Interviewer: The target is sugar fermentation stimulation protein B (Ner-like protein) from Enterobacterales.

Target sequence: MNNVRNDWHQADIIAALRKRGTTLAAVSREAGLSSSTLANTLSRPWPKGEWIIANYLEIYPSEIWPSCYFDS

Starting antibody Fv, numbered sequentially along each chain: VH: EVQLVESGGVLVKPGGSLKLSCAASGFTINDYLMSWVRQTPEKRLEWVATILRNTNIVYYTDDVKGRFTVSRDNARNNLFLQMSHLRSEDTGIYYCSRSGKRIFLAFWGRGTTLTVSS VL: DIQMTQSPTSLSVSVGETVTITCRISENIYNLLAWYQQKEGKSPQLLVYAASKLADGVPSRFSGSGSGTQYSLKINSLQSEDFGNYYCQHNLGLPRTFGGGTKVEIK

Folding the sequences together gives this model.
């Protein structure tokens, strides 16, 4: 448990997008991907997918997934 | 109204140091991704650095790492670029910018000109 | 690093002509592309974000298109205030690189 950080839960990512008037499926399509591609990649590392989502949330990926930057 | 005003650009000799300032108004700088972008004499645009919102985490382009430091003063709503070991290739117009939609650079200051020459 | 190649490097055109500027990118950037305009003596201004969406206040004669590794900026019926430099830029990771620019100047 020592290397677990406060990454956003998948549900929190989805809710943040809905507050901005969109959905993960719509973001995926705007990126030129199938509707399900971003949802399927939330459960495993995909740095490009993280940047796509982070662009929509108007933050850098390290705010959403600090565990990818957690290290001493 | 969002405004960004850079200052501090002057002529500096190679190896010198300089601190650029960016005064922001119409928004709180700590709430946004803030960036420094420079324009070379050949008119190329180069991203220099971005400071993340609500943190002191900064990402730099490779050729300025270890020489440039970004900071902010939230009380005065100012962004800074501290530069050291300046080289002639650092010559250019330095812009401060606030992110907008899809983190693109929606607001730009007027720029301040740094010349690094003997 | 993601490489961005703009073409043409420069254009000489008359008012009323249609201009197309192209940005080719070394990999798919998933429509995370912007176009900026810089008029002589001024700072850059955002024209288009997310490949095709116009920034606030941008006239409808500007349009962005493309996907994947190739994107275009089109200026229909160019006006005298449209002369200047145009740059593409991506947001898929770091460094956030710009195209080399396209100078659009009066014939």
């Amino acid at each position: 448990m020592n290397n677990v950080r406060n990454d956003w839960h998948q549900a929190d990512i989805i809710a943040a997008l809905r507050k901005r008037g969109t959905t993960l499926a719509a973001v995926s399509r705007e990126a030129g991907l199938s509707s399900s591609t971003l949802a399927n990649t939330l459960s495993r590392p995909w740095p490009k997918g993280e940047w796509i989502i982070a662009n929509y949330l108007e933050i850098y990926p390290s705010e959403i997934w600090p565990s990818c930057y957690f290290d001493s | 109204e969002v405004q960004l005003v850079e200052s501090g650009g002057v002529l500096v000799k190679p190896g010198g140091s300089l601190k650029l300032s960016c005064a922001a108004s119409g928004f709180t700088i700590n709430d946004y991704l803030m960036s420094w972008v420079r324009q070379t004499p050949e008119k190329r645009l180069e991203w220099v650095a971005t400071i993340l919102r609500n943190t002191n985490i900064v990402y730099y382009t490779d050729d300025v790492k270890g020489r440039f430091t970004v900071s902010r003063d939230n009380a005065r709503n100012n962004l800074f670029l501290q530069m050291s070991h300046l080289r002639s290739e650092d010559t250019g117009i330095y812009y401060c910018s606030r992110s907008g939609k899809r983190i693109f650079l929606a607001f730009w200051g007027r720029g301040t000109t740094l010349t690094v020459s003997s | 690093d993601i490489q961005m190649t703009q073409s043409p490097t420069s254009l000489s055109v008359s008012v009323g002509e249609t201009v197309t500027i192209t940005c080719r990118i070394s990999e798919n950037i998933y429509n995370l592309l912007a176009w900026y305009q810089q008029k002589e003596g001024k700072s850059p201004q955002l024209l288009v974000y997310a490949a095709s969406k116009l920034a606030d206040g941008v006239p409808s004669r500007f349009s962005g298109s493309g996907s994947g590794t190739q994107y275009s900026l089109k200026i229909n019926s160019l006006q005298s205030e449209d002369f200047g430099n145009y740059y593409c830029q991506h947001n898929l990771g770091l460094p956030r690189t710009f195209g080399g620019g396209t100078k659009v100047e009066i014939k």

Designer: Every complex discussed here is modeled, and every binding outcome is a prediction, not a measurement.

Interviewer: What happens with VH T50I/G100W and VL A50R?

Designer: Predicted binding is much weaker. VL Arg50 gains a salt bridge to target Glu58, but VH Ile50 lacks the hydroxyl that hydrogen-bonded to target Tyr60, and VH Trp100 finds no steady contact. Neighboring VH residues also lose packing on target Ile59 and Tyr60, which may outweigh the gain.

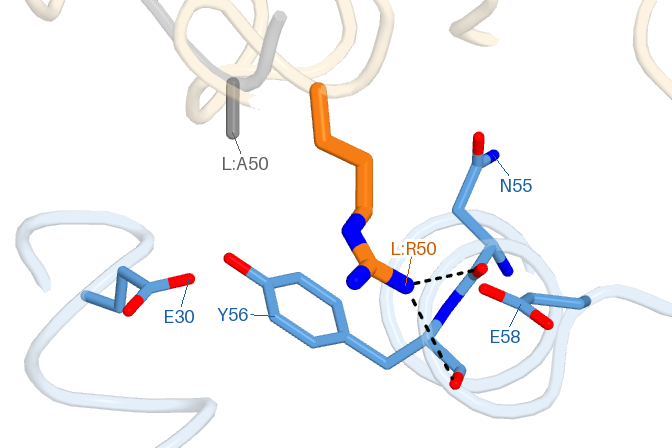
VL A50R near target Glu30, Asn55, Tyr56 and Glu58, with the old side chain gray, the new orange and target residues blue. The close-ups each come from a single predicted structure, whose polar contacts are dashed; some don't hold up in repeat predictions, and the text doesn't count them.

Interviewer: And VH R53Y with VL Y30H/N91D?

Designer: Predicted affinity decreases sharply, and the model cannot place the antibody reliably. In the incumbent, the best design so far, VH Arg53 pairs with target Glu63, VL Tyr30 packs against target Ala31, Leu33, Lys48 and Ile52, and VL Asn91 hydrogen-bonds to target Asn55. Any of these mutations could be responsible.

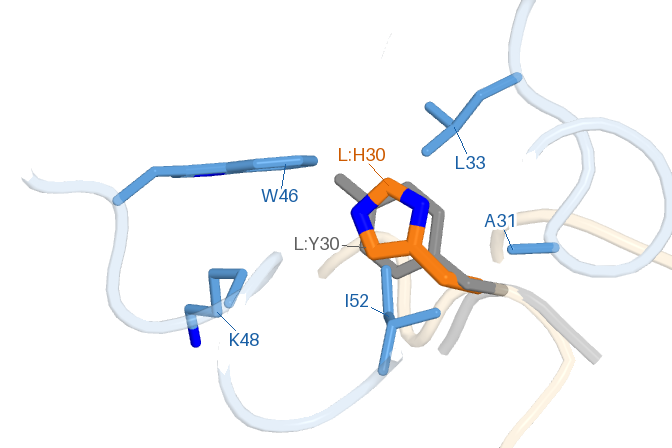
VL Y30H beside target Ala31, Leu33, Trp46, Lys48 and Ile52.

Interviewer: What about VH R102Y with VL K53N/L92Y?

Designer: This variant is predicted to weaken binding. In CDR-H3, VH Tyr102 trades arginine's salt bridge to target Glu30 for a hydrogen bond, while VL Asn53 removes another positive charge nearby. Losing both may matter. VL Tyr92 simply packs on target Lys48, as leucine did.

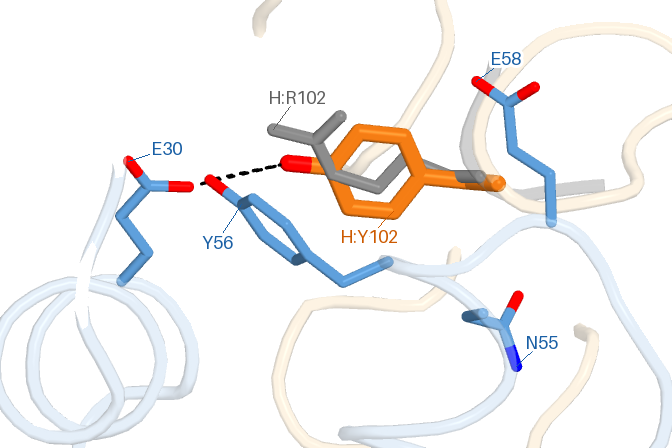
VH R102Y with target Glu30, Asn55, Tyr56 and Glu58.

Interviewer: How does VH K101I/R102F with VL L32R fare?

Designer: Predicted binding is about the same. VH Phe102 packs on target Glu30 and Tyr56 without a salt bridge, but VL Arg32 in CDR-L1 now supplies one to Glu30, perhaps compensating. VH Ile101, like the lysine, only grazes target Glu58.

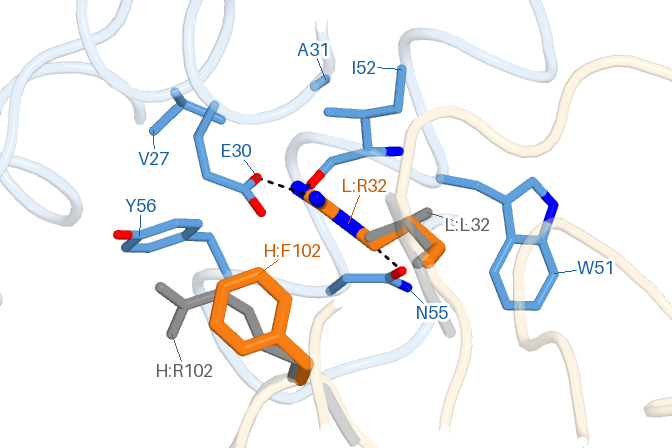
VL L32R and VH R102F around target Glu30, Ile52, Asn55 and Tyr56.

Interviewer: Suppose we take VL Y30M/L32F/G93Y.

Designer: Predicted affinity decreases. VL Met30 and Phe32 keep their predecessors' partners, and VL Tyr93 in CDR-L3 adds packing on target Lys48 and Trp51. However, VL Asn91 loses a hydrogen bond to target Asn55. Replacing the flexible glycine might strain that loop.

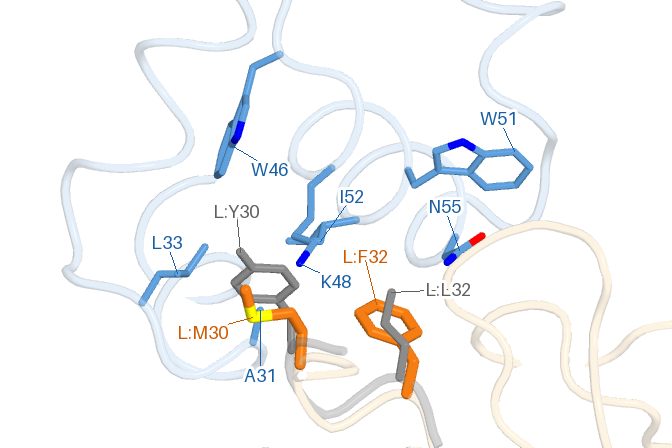
VL Y30M/L32F against target Ala31, Leu33, Lys48, Ile52 and Asn55.

Interviewer: And VH L33D/I103R with VL R96L?

Designer: There is little change in predicted affinity. VH Arg103 reaches further than isoleucine, hydrogen-bonding to target Asn55, Tyr60 and the Ile59 backbone. Meanwhile VH Asp33 gives up packing on Ile59, VH Thr50 loses its bond to Tyr60, and VL Leu96 makes no lasting contact. Gains and losses seem to cancel.

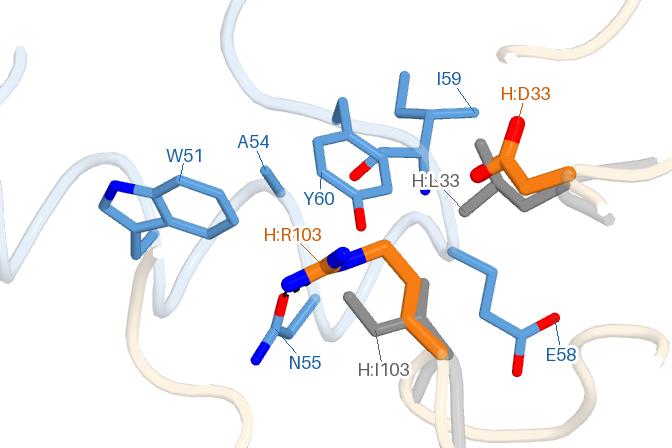
VH L33D/I103R near target Trp51, Asn55, Glu58, Ile59 and Tyr60.

Interviewer: What do VH T55S/G100R and VL L94I do?

Designer: Predicted binding is stronger, so this becomes the incumbent. VH Arg100 forms a salt bridge with target Glu58, which glycine only brushed, and the VH Lys101 backbone bonds to Glu58 too. VL Ile94 preserves the hydrophobic packing on target Trp51 and Tyr60, while VH Ser55 stays clear of the target. The Glu58 contacts are a plausible cause, though not an isolated one.

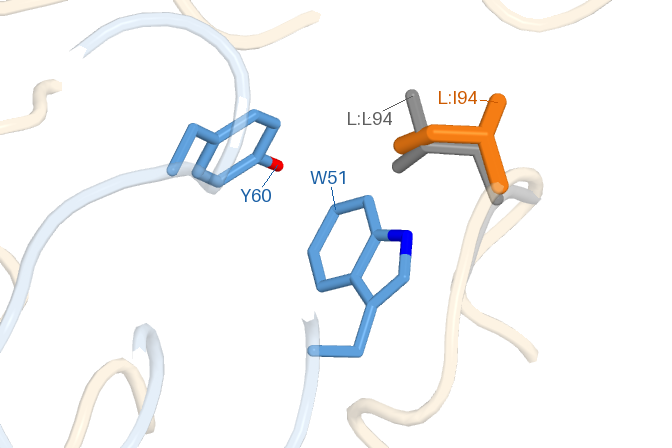
VL L94I against target Trp51 and Tyr60.

Interviewer: How about VH I103K with VL N91H?

Designer: The pair is predicted to weaken binding greatly. VH Lys103 gains hydrogen bonds but loses packing on target Trp51. VL His91 retains the backbone bond to target Asn55 but not the side-chain one, and VH Leu33 and Arg53 slip off target Ile59. Histidine's ring may fit poorly where the smaller amide sat.

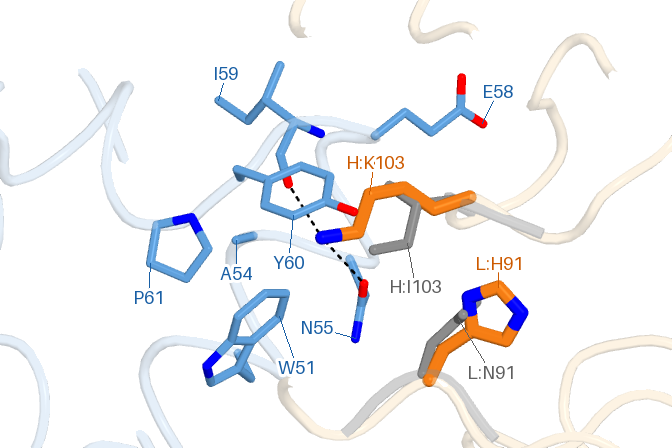
VH I103K and VL N91H around target Trp51, Asn55, Glu58, Ile59 and Tyr60.

Interviewer: And VL G93L/R96Y?

Designer: Predicted affinity drops steeply. VL Leu93 packs on target Lys48 and Trp51, and VL Tyr96 keeps arginine's hydrogen bond to target Tyr60 while adding packing. Yet VH Leu33, Thr50 and Ile103 lose contacts with target Ile59, Tyr60 and Trp51, respectively. Bulk in CDR-L3 may displace VH.

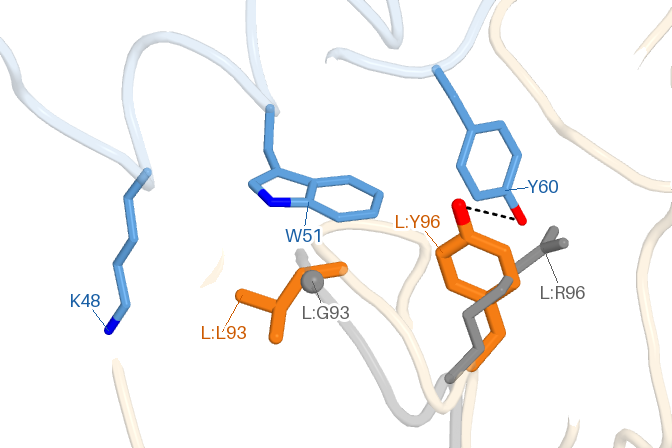
VL G93L/R96Y beside target Lys48, Trp51 and Tyr60.

Interviewer: What comes of VH R100K/K101F/R102S?

Designer: Predicted binding is weaker. Although still positive, VH Lys100 does not hold target Glu58, and VH Phe101 loses the backbone bond to it. VH Ser102 is too short for arginine's contacts with target Glu30 and Tyr56. VL Lys53 picks up Glu30, apparently without making up the difference.

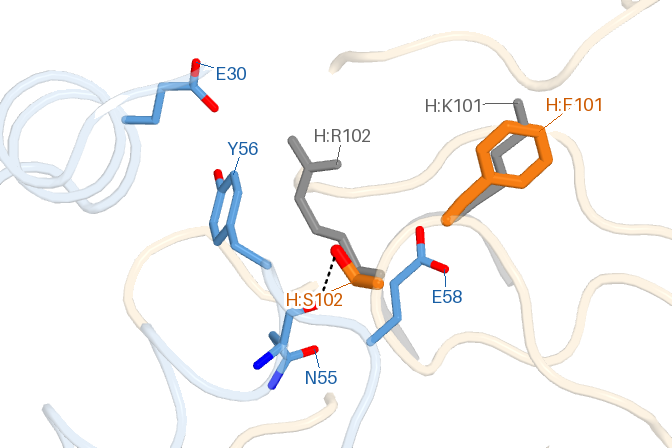
VH K101F/R102S near target Glu30, Asn55, Tyr56 and Glu58.

Interviewer: What about VL L32W/A50M?

Designer: Predicted affinity stays roughly level. The larger side chains add packing, VL Trp32 on target Tyr56 and VL Met50 on target Glu30. Possibly offsetting this, VH Leu33 leaves target Ile59 and Tyr60, VH Thr50 loses its hydrogen bond, and VH Arg53 approaches the like-charged target Arg20.

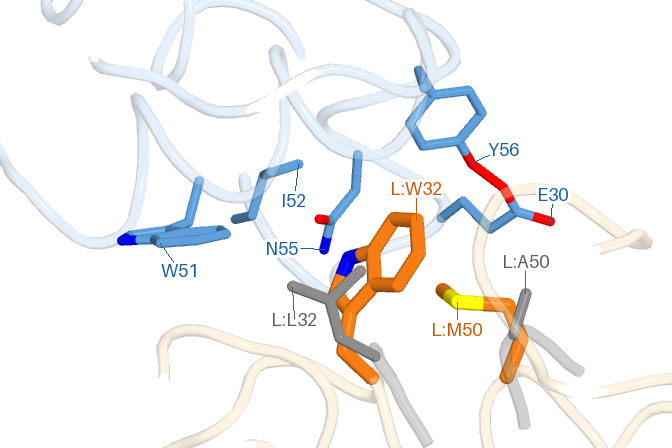
VL L32W/A50M with target Glu30, Ile52, Asn55 and Tyr56.

Interviewer: And VH L33G with VL Y30G/N91R?

Designer: Predicted binding is far weaker, with no trustworthy arrangement of the complex. The glycines remove side chains that covered target Ile59 and Tyr60 and the patch around target Ile52, while a long arginine replaces the amide facing target Asn55. Their separate effects are unknown.

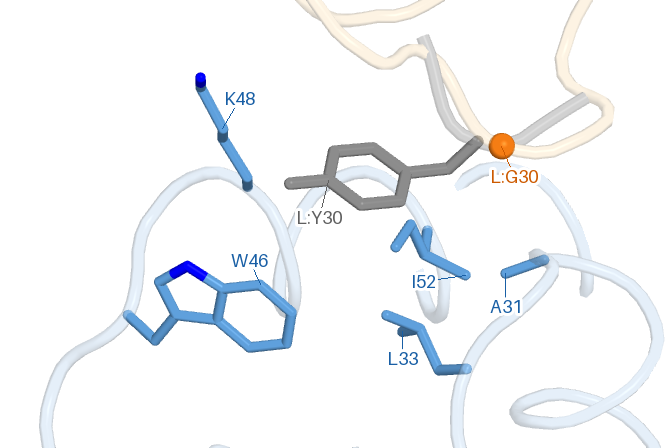
VL Y30G, superimposed on the incumbent's pose, near target Ala31, Leu33, Trp46, Lys48 and Ile52.

Interviewer: What if VH L33G comes with VL Y30I/L92I?

Designer: Predicted affinity decreases markedly. Both isoleucines keep their predecessors' partners, and they also reach target Trp46 and Trp51, respectively. But VH Gly33 has no steady contact, and target Tyr60 also loses VH Thr50's hydrogen bond and VL Ile94's packing. Exposing that ring is probably costly.

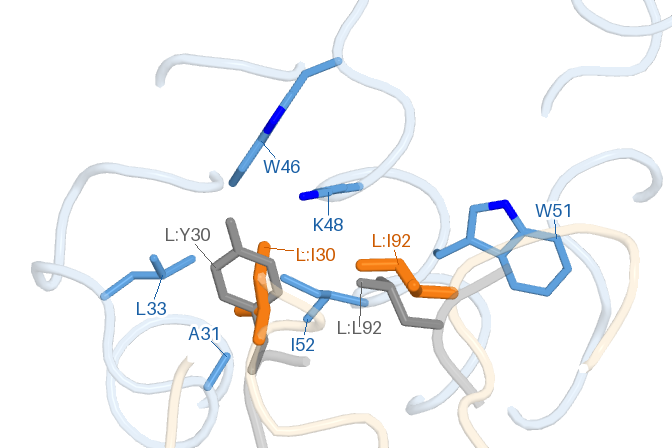
VL Y30I/L92I against target Leu33, Trp46, Lys48, Trp51 and Ile52.

Interviewer: How does VH L105F with VL R96N turn out?

Designer: It is predicted to strengthen binding and becomes the incumbent. The contacts don't readily explain why. VH Phe105, like leucine, stays off the target, and VL Asn96 gives up the hydrogen bond to target Tyr60. VL Lys53 gains a salt bridge to target Glu30, but hydrogen bonds to target Asn55 and Glu58 disappear.

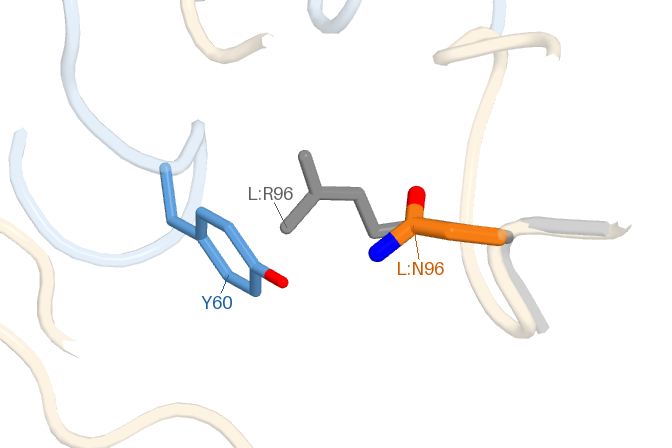
VL R96N beside target Tyr60.

Interviewer: And VH L52F/K101W?

Designer: Predicted binding is considerably weaker. VH Phe52 in CDR-H2 extends its packing from target Tyr60 to Ser62, and VH Trp101, whose predecessor skimmed target Glu58, now lies against target Trp51, Asn55 and Tyr60. VH Tyr59 and Arg102 lose hydrogen bonds to target Ser62 and Tyr56, suggesting that the rings force a rearrangement.

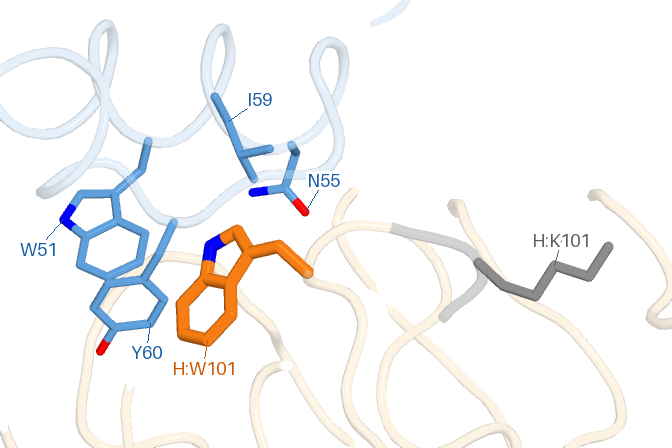
VH K101W near target Trp51, Asn55, Ile59 and Tyr60, with the incumbent superimposed on the variant's pose.

Interviewer: What about VH R100G/I103A with VL N96R?

Designer: Predicted affinity increases, making this the incumbent. VH Ala103 gives up isoleucine's broad packing but forms a backbone-to-backbone hydrogen bond with target Asn55. The restored VL Arg96 packs on target Trp51 and Tyr60 and hydrogen-bonds to Asn55 and Tyr60, perhaps using the room alanine leaves. VL Asn91 bonds to Asn55 through both backbone and side chain. VH Gly100 drops the salt bridge to target Glu58, so that pairing appears dispensable here.

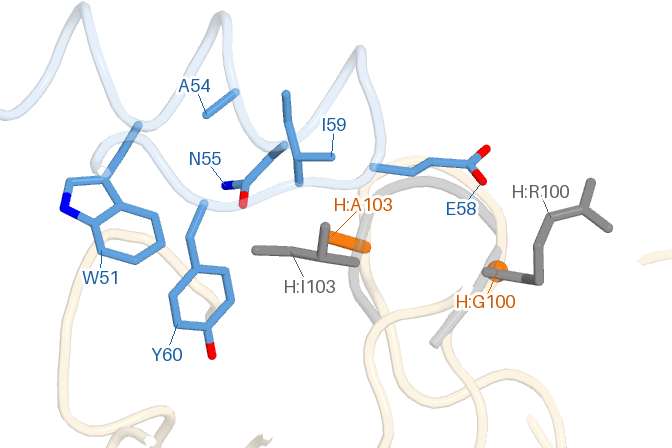
VH R100G/I103A near target Trp51, Asn55, Glu58, Ile59 and Tyr60.

Interviewer: Which design is best overall?

Designer: That one, with predicted binding much stronger than at the start and a confidently modeled interface. It retains VH T55S/I103A/L105F and VL L94I.

Final sequence: VH: EVQLVESGGVLVKPGGSLKLSCAASGFTINDYLMSWVRQTPEKRLEWVATILRNSNIVYYTDDVKGRFTVSRDNARNNLFLQMSHLRSEDTGIYYCSRSGKRAFFAFWGRGTTLTVSS VL: DIQMTQSPTSLSVSVGETVTITCRISENIYNLLAWYQQKEGKSPQLLVYAASKLADGVPSRFSGSGSGTQYSLKINSLQSEDFGNYYCQHNLGIPRTFGGGTKVEIK

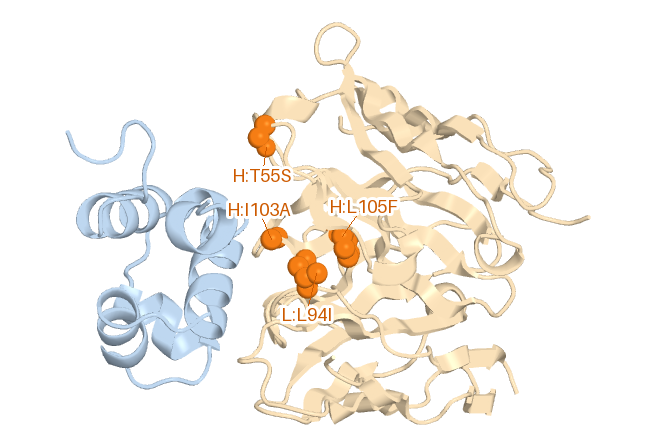
The final complex, target pale blue and binder pale orange, with side chains that differ from the start as orange spheres.

Interviewer: So what does this target want from a binder?

Designer: The predictions favor enclosing target Tyr60 with hydrophobic side chains at VH Leu33, VH Leu52 and VL Ile94, supported by VH Thr50's hydroxyl and VH Tyr59's ring. Target Asn55 suits hydrogen-bonding partners: VL Asn91, VL Arg96 and the backbone of a small VH Ala103. VL Tyr30's ring covers the patch around target Leu33 and Ile52. Complementary charges complete the interface, pairing VH Arg102 with target Glu30, VH Arg53 with target Glu63, and VL Glu27 with target Lys48.

They disfavor variants that strip VH Leu33 to glycine, replace VL Tyr30 or Asn91, or add bulk at VL Gly93. Because mutations always came in groups, these preferences are inferences. Extra contacts from larger side chains often brought no predicted gain when existing ones were lost.